Side-chain requirements of an antibody Fv designed against the toxin RelE

A surface that mixes hydrophobic and charged side chains poses a double problem: a binder must cover the former without stripping water from the latter and leaving them unpaired. The site examined here, on the addiction module toxin RelE from unclassified Xanthomonadales, was of this kind, spanning the N-terminal strand and neighbouring helices. All structures and binding effects were computed, and none was measured in the laboratory.

Target sequence: MRRLNLSRSAEKSLRRVPQKPQKQLAEKLLQLSIDPRPADSIKLADSDYFRVRVADYRIVYAFSTTTVEVLLVDHRDQVYRRLPR

Starting Fv: VH: EVQLQESGPSLVKPSQTLSLTCSVTGDSISSEFWSWIRKFPGNKLEYMGYIFYGDITSYHPSLKSRISITRDTSKNQYYLQLNSVTTEDTATYYCARLPYDYWGQGTSVTVSS VL: DIVLTQSPATLSVTPGDSVSLSCRASQSIGSYLHWYQQKSHESPRLLIKYASTRESGIPSRFSGSGSGTDFTLSINSVETEDFGMYFCQQLYSSLFTFGGGTKLEIK

Co-folded model of the target and the binder:
Amino acid sequence: MRRLNLSRSAEKSLRRVPQKPQKQLAEKLLQLSIDPRPADSIKLADSDYFRVRVADYRIVYAFSTTTVEVLLVDHRDQVYRRLPR
Amino acid sequence: EVQLQESGPSLVKPSQTLSLTCSVTGDSISSEFWSWIRKFPGNKLEYMGYIFYGDITSYHPSLKSRISITRDTSKNQYYLQLNSVTTEDTATYYCARLPYDYWGQGTSVTVSS
Amino acid sequence: DIVLTQSPATLSVTPGDSVSLSCRASQSIGSYLHWYQQKSHESPRLLIKYASTRESGIPSRFSGSGSGTDFTLSINSVETEDFGMYFCQQLYSSLFTFGGGTKLEIK
Repeated sequence: MRRLNLSRSAEKSLRRVPQKPQKQLAEKLLQLSIDPRPADSIKLADSDYFRVRVADYRIVYAFSTTTVEVLLVDHRDQVYRRLPR
Repeated sequence: EVQLQESGPSLVKPSQTLSLTCSVTGDSISSEFWSWIRKFPGNKLEYMGYIFYGDITSYHPSLKSRISITRDTSKNQYYLQLNSVTTEDTATYYCARLPYDYWGQGTSVTVSS
Repeated sequence: DIVLTQSPATLSVTPGDSVSLSCRASQSIGSYLHWYQQKSHESPRLLIKYASTRESGIPSRFSGSGSGTDFTLSINSVETEDFGMYFCQQLYSSLFTFGGGTKLEIK
């Protein structure tokens, strides 16, 4: 199983999430440490990043044989602000 | 390497608060999932809850009104507080890191008048 | 809530027998299931992770299989040190519940 590493941004965002989806996100993060390519994962085009959905939220991450690197945890509406023009 | 050790009272009276400490060496409690689990008489295990990044906690629904899991990262310790105990809370209490095979030795707690 | 039902509750065997322990989930949990052994006066020990992957240092006589709702722990040629409690745990959602356990005892 892989160690979870959350970016400072991901940790701060996760802390601000309302309690119910926050627990769902935390449990999904545990699942990613066990299997980083669940059936609902999507590889992001032209990158080493993957995405999973949890309720109205997205987890963007990469992984190696030993780690899961969590880049972002974000509401789907905020993801639009981070896309290139 | 990673070692967890429970400490606290072995006897608590009904209606009081059970307070336990898990002392951790060999890893930082600021990351990963740090759990409390108990084994009842009759060999049933119950997952009580965890503390995770950013002090995010999750608790068993039957306990959510009575349980608190907190941590002190400077001491590398995390804590269980269980309020308003009854004899049904008599169990062996374990601290553990999910989802790995790192468990404390367990501490036996009896709730009795 | 996800309920894990382990069967049988007790299994009495002679050393050298081969056995299968069942864990059934109330809903599909994929392969997010771990198996633990707990001997008297000891902490649980992880045997099998992710339904079928043996943990490091666990003897090859232990194996896990299944996915979705039906899971099996197999012990080929039970040894005297294998007697004790066996638990499954789901790590899928709704917190991380345990099954009721199976006691493996000497006949």

Numbering is sequential along each chain. Binder residues are marked VH or VL, and unmarked residues belong to the target. In the starting model, VH Asp27 and VH Glu32 formed salt bridges with Arg3, VH Phe33 and VH Phe52 lay against Leu4 and Ala26, and VL residues gathered around Ile34. Each step was compared with the baseline, the best design up to that point.

The first step combined VH Pro99 to Gly with VL Ser94 to Thr, and its predicted effect on binding was an improvement. In CDR-L3, serine had only grazed Glu27, whereas threonine hydrogen-bonded to it and, with its extra methyl group, packed against Leu30. In CDR-H3, glycine gave up most of the proline's contact with Met1 and Ile34. Neither mutation could be credited alone, and both entered the baseline.

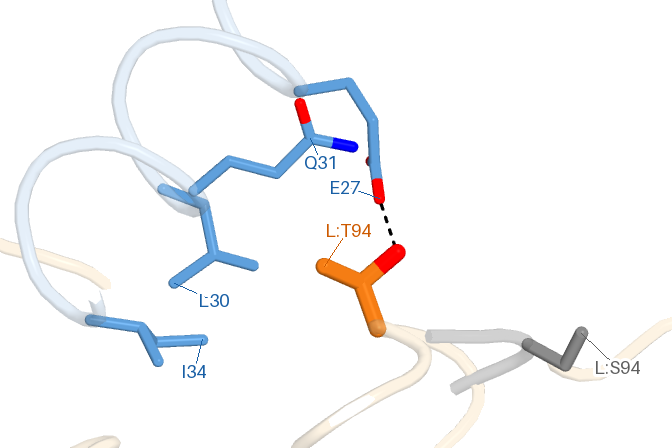
VL Ser94 to Thr near Glu27 and Leu30, with the old side chain in gray, the new in orange and target residues in blue. Throughout, dashed lines are the polar contacts of just the one model drawn; the text goes by what most predictions agree on, which may be fewer bonds.

For VH Ser31 to Asp with VH Tyr50 to Asn, predicted binding worsened, and the pair was dropped. The aspartate gained a salt bridge to Arg3, but the short asparagine in CDR-H2 lost the tyrosine's hydrogen bond to Glu27 and most of its packing on Leu30. That loss probably outweighed another charge pair at an arginine already supplied with partners.

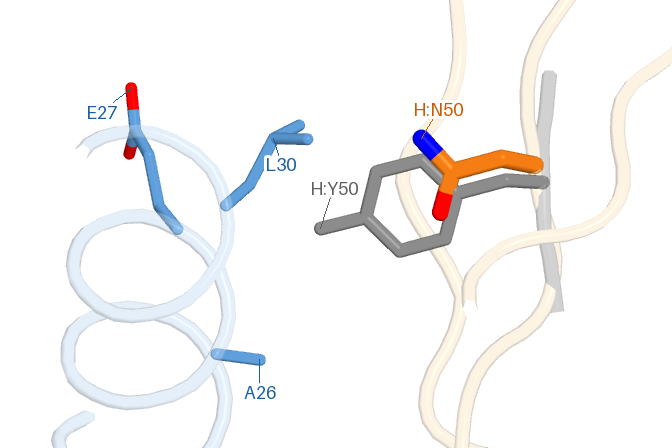
VH Tyr50 to Asn beside Ala26, Glu27 and Leu30.

With VH Tyr50 to Arg, VH Phe52 to Val and VH Gly99 to Ser, the binder was predicted to hold the target far less firmly, so the baseline stood. The arginine paired with Glu27 and still covered Leu30, and the serine met Met1. Valine, however, could not fill the space that the ring had occupied against Leu4, Ala26 and Leu29, a plausible cause of the decline. VH Glu32 also lost its hydrogen bond to the Leu4 backbone.

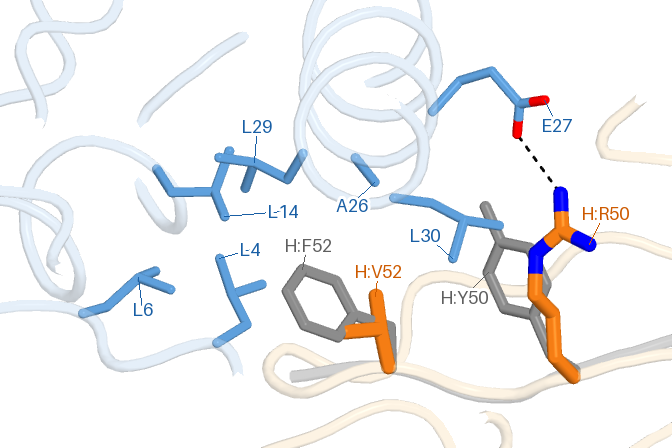
VH Tyr50 to Arg and VH Phe52 to Val among Leu4, Ala26, Glu27, Leu29 and Leu30.

The mutation VH Tyr100 to Phe was classed as enhancing predicted affinity and was carried forward. Neither residue made steady contact with the target at this stage, so the contacts did not explain why removing this CDR-H3 hydroxyl helped.

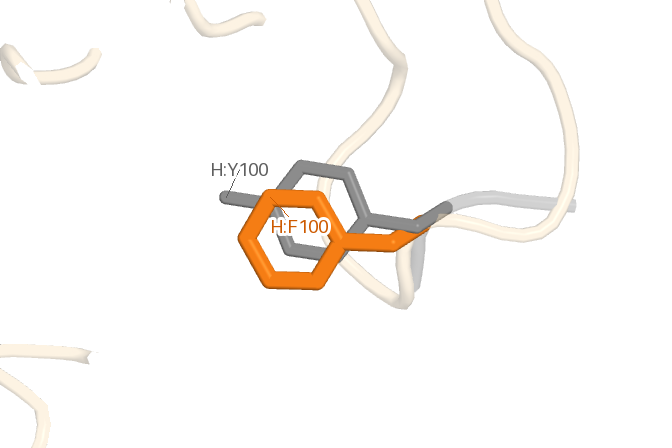
VH Tyr100 to Phe, with no target residue close enough to be drawn.

The computed effect of VH Glu32 to Asp, VH Leu98 to His and VL Leu91 to Ile was an improvement, and all three joined the baseline. The aspartate kept the Arg3 salt bridge and Leu4 backbone hydrogen bond while adding packing on Leu4. Histidine, whose ring can both pack and hydrogen-bond, exchanged the leucine's contact with Leu30 for packing on Met1 and Ser33 and bonds to Ser33 and the Arg2 backbone. The isoleucine covered Met1 as well as Ile34, and VH Phe100 now reached Met1 too. Closer enclosure of the N-terminus may have underlain the gain.

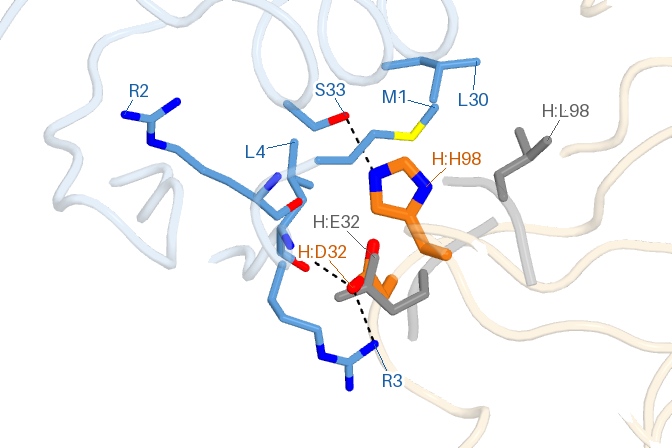
VH Leu98 to His and VH Glu32 to Asp near Met1, Arg2, Arg3, Leu4 and Ser33.

When VH Tyr50 to Asn was combined with VH Ile56 to Phe and VL His34 to Leu, modelled binding worsened greatly, and the set was discarded. Asparagine again left Glu27 and largely uncovered Leu30. The phenylalanine kept the isoleucine's contacts with Lys23 and Ala26 but lost Leu14 and Gln22, suggesting that a flat ring fitted poorly there. The leucine lost the histidine's faint contact with Met1.

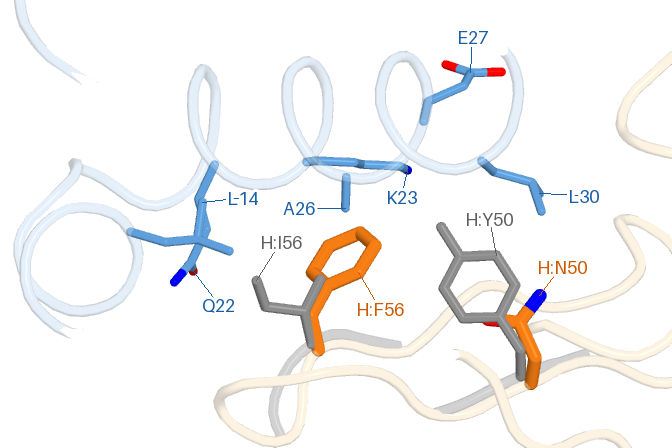
VH Ile56 to Phe and VH Tyr50 to Asn near Leu14, Gln22, Lys23, Glu27 and Leu30.

With VL Tyr32 to Leu, the binder was expected to hold the target about as firmly, and the baseline was retained. The CDR-L1 tyrosine had packed on Ile34 and Asp35 and hydrogen-bonded to the latter, while leucine merely brushed Ile34. Those contacts apparently contributed little, perhaps because water serves the aspartate equally well.

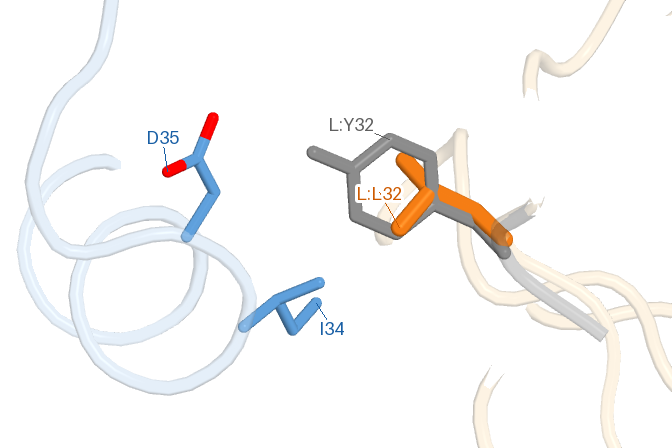
VL Tyr32 to Leu beside Ile34 and Asp35.

VH Gly54 to Asn was classed as neutral for predicted affinity and was not adopted. Where glycine had scarcely met Arg15, asparagine packed against it and hydrogen-bonded to both it and the Glu11 backbone. The cost of desolvating these polar groups may have cancelled the benefit.

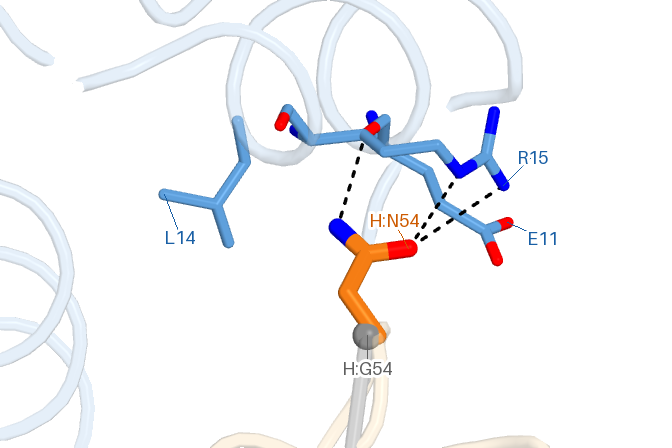
VH Gly54 to Asn beside Glu11, Leu14 and Arg15.

Judged against the baseline, VH Tyr50 to Pro with VL Ile91 to Trp caused a large reduction in predicted binding, and neither was kept. Proline lost Glu27 and Leu30 altogether and may have distorted the backbone. Tryptophan, despite its bulk, reached only Met1 and Ile34, as isoleucine had, and VL Tyr50 lost its hydrogen bond to the Ile34 backbone.

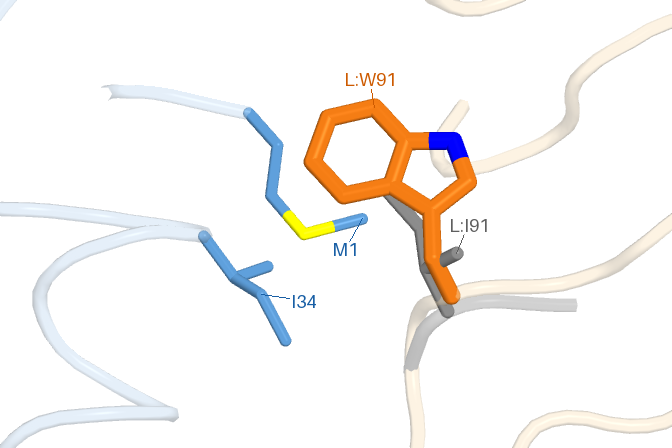
VL Ile91 to Trp against Met1 and Ile34.

For VH Arg97 to Asp with VL Tyr50 to Leu, computed binding worsened sharply, leaving the baseline unchanged. Replacing a positive charge near Arg3 with an acid might seem favourable, but the aspartate made no steady contact, the arginine's packing on Arg3 vanished, and VH Asp32 lost its salt bridge. The arginine may have helped to position that neighbouring acid. The CDR-L2 leucine also forfeited the bond to the Ile34 backbone, so the cause remained ambiguous.

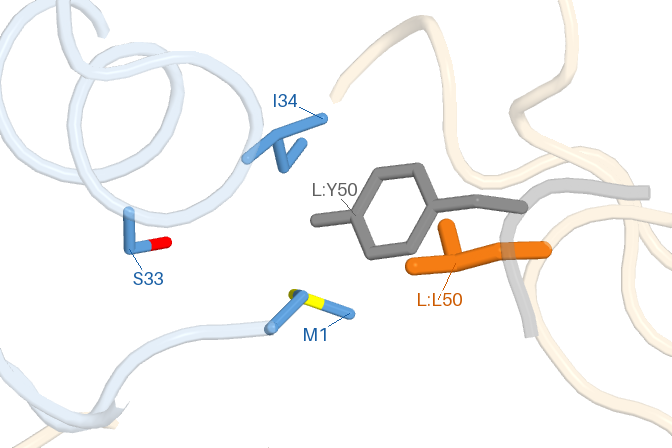
VL Tyr50 to Leu near Met1, Ser33 and Ile34.

With VH Phe33 to Gln, VH Ser58 to Tyr and VH Gly99 to Pro, the modelled binder held the target much less firmly, and the set was rejected. The CDR-H1 glutamine kept Leu30 but lost Leu4 and Leu29, probably because an amide is a poor partner for leucines. The tyrosine traded the serine's hydrogen bond to Glu27 for packing on Lys23, and the proline regained Met1.

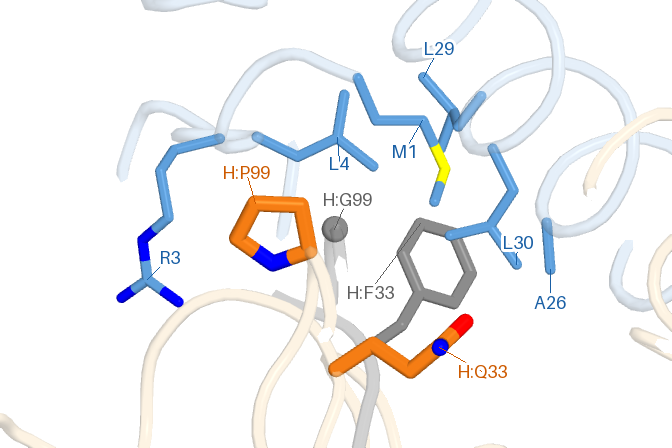
VH Phe33 to Gln and VH Gly99 to Pro near Met1, Leu4, Leu29 and Leu30.

The pair VH Phe52 to Leu and VH Ile56 to Leu was classed as reducing predicted affinity and was set aside. VH Leu52 retained Ala26 but lost Leu4, Leu14 and Leu29, while VH Leu56 retained Leu14 and Gln22 but lost Lys23 and Ala26. Since both positions stayed hydrophobic, size and shape appeared to matter.

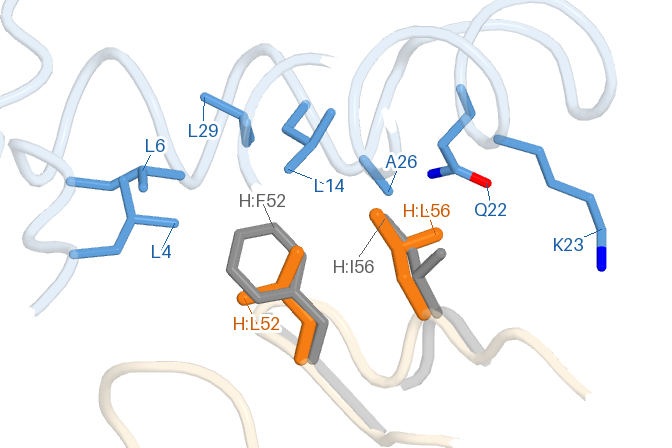
VH Phe52 to Leu and VH Ile56 to Leu among Leu4, Leu14, Gln22, Lys23, Ala26 and Leu29.

The predicted effect of VH Tyr50 to Asp, VH Ser58 to Thr and VL Ile91 to Thr was a reduction, and the baseline was kept. Both VH positions lost their hydrogen bonds to Glu27, which an aspartate would tend to repel, and VH Asp50 also left Leu30. VL Thr91 preserved packing on Met1 and Ile34, making the VH mutations the likelier cause.

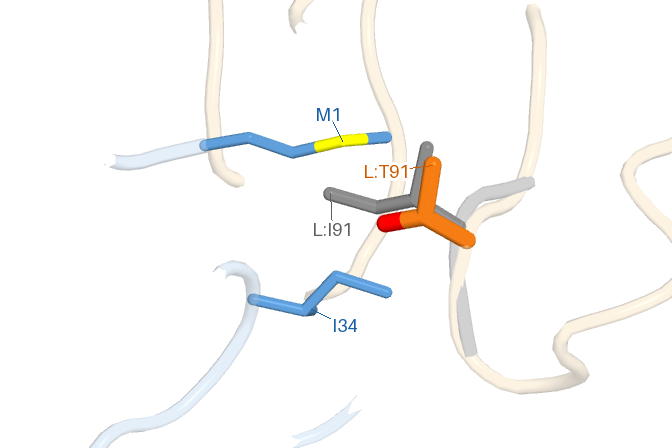
VL Ile91 to Thr against Met1 and Ile34.

For VH Asp32 to Glu with VH Gly54 to Val, predicted binding held steady, and neither was carried forward. Glutamate reproduced the aspartate's contacts with Arg3 and Leu4, suggesting that either acid would serve. Valine added packing on Leu14 and Arg15 but, like asparagine earlier, brought no evident benefit.

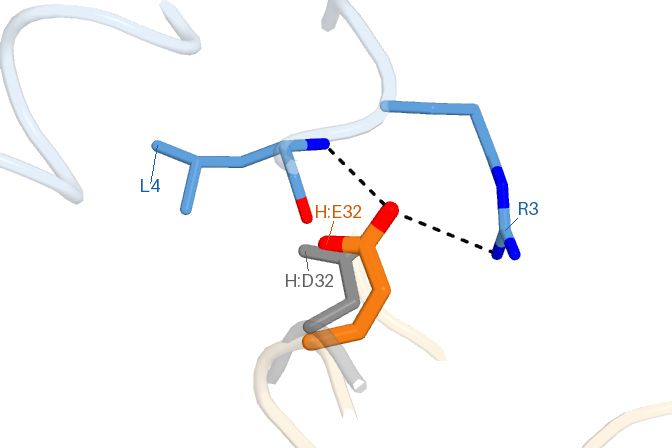
VH Asp32 to Glu beside Arg3 and Leu4.

With VH Tyr50 to Phe, VH Phe52 to Gly and VH Phe100 to Thr, the binder was predicted to hold far less firmly, and the baseline remained. VH Phe50 kept Leu30 but lacked the hydroxyl for Glu27, and the threonine lost Met1. Glycine abandoned Leu4, Leu14, Ala26 and Leu29, and the resulting cavity was probably the heaviest cost.

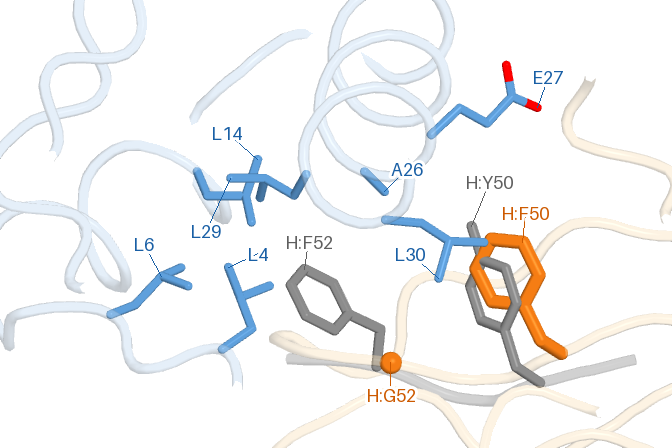
VH Phe52 to Gly and VH Tyr50 to Phe among Leu4, Leu14, Ala26, Glu27, Leu29 and Leu30.

VL Thr94 to Asn was classed as neutral in the predictions and was not retained. Asparagine only skimmed Glu27 and Leu30, where threonine had hydrogen-bonded and packed. The bonds from VH Tyr50 and VH Ser58 to Glu27, and from VH His98 to the Arg2 backbone, also disappeared, suggesting that these polar contacts were dispensable.

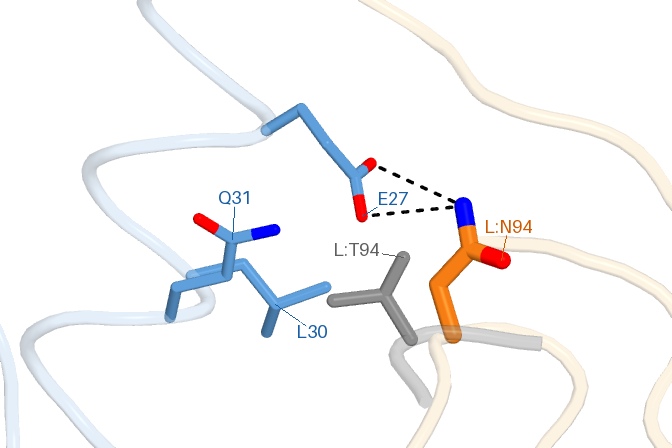
VL Thr94 to Asn near Glu27, Leu30 and Gln31.

The best design was therefore the baseline set in the fifth step, carrying VH Asp32, VH His98, VH Gly99, VH Phe100, VL Ile91 and VL Thr94. It was predicted to bind far better than the starting Fv, through a confidently modelled interface.

Final Fv: VH: EVQLQESGPSLVKPSQTLSLTCSVTGDSISSDFWSWIRKFPGNKLEYMGYIFYGDITSYHPSLKSRISITRDTSKNQYYLQLNSVTTEDTATYYCARHGFDYWGQGTSVTVSS VL: DIVLTQSPATLSVTPGDSVSLSCRASQSIGSYLHWYQQKSHESPRLLIKYASTRESGIPSRFSGSGSGTDFTLSINSVETEDFGMYFCQQIYSTLFTFGGGTKLEIK

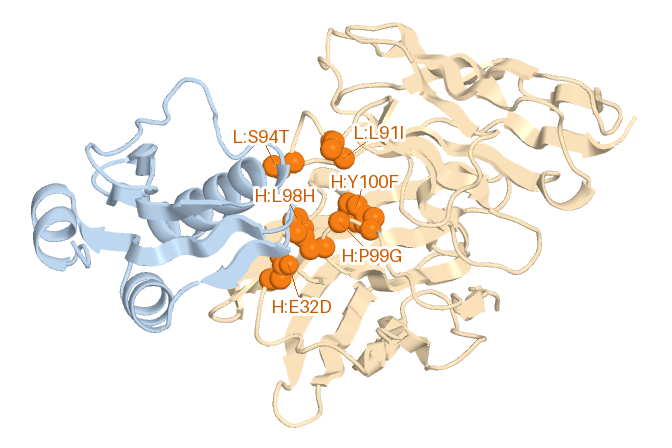
The final complex, with the target in pale blue, the binder in pale orange and the changed side chains as orange spheres.

Taken together, the predictions favoured aromatic cover for the hydrophobic patch of Leu4, Leu14, Ala26, Leu29 and Leu30, supplied by VH Phe33, VH Tyr50 and VH Phe52, with branched VH Ile56 alongside. Every step replacing one of these fared worse, although none isolated a single position. The predictions also favoured an acid at VH position 32 facing Arg3, with VH Arg97 retained, and enclosure of Met1, Ser33 and Ile34 by VH His98, VH Phe100 and VL Ile91. Added contacts at Arg15 brought no gain, and hydrogen bonds to Glu27 and Asp35 seemed expendable. The mutations to avoid, on these predictions, were those that shrank the central aromatic side chains or made them more polar, even when a new salt bridge came in return.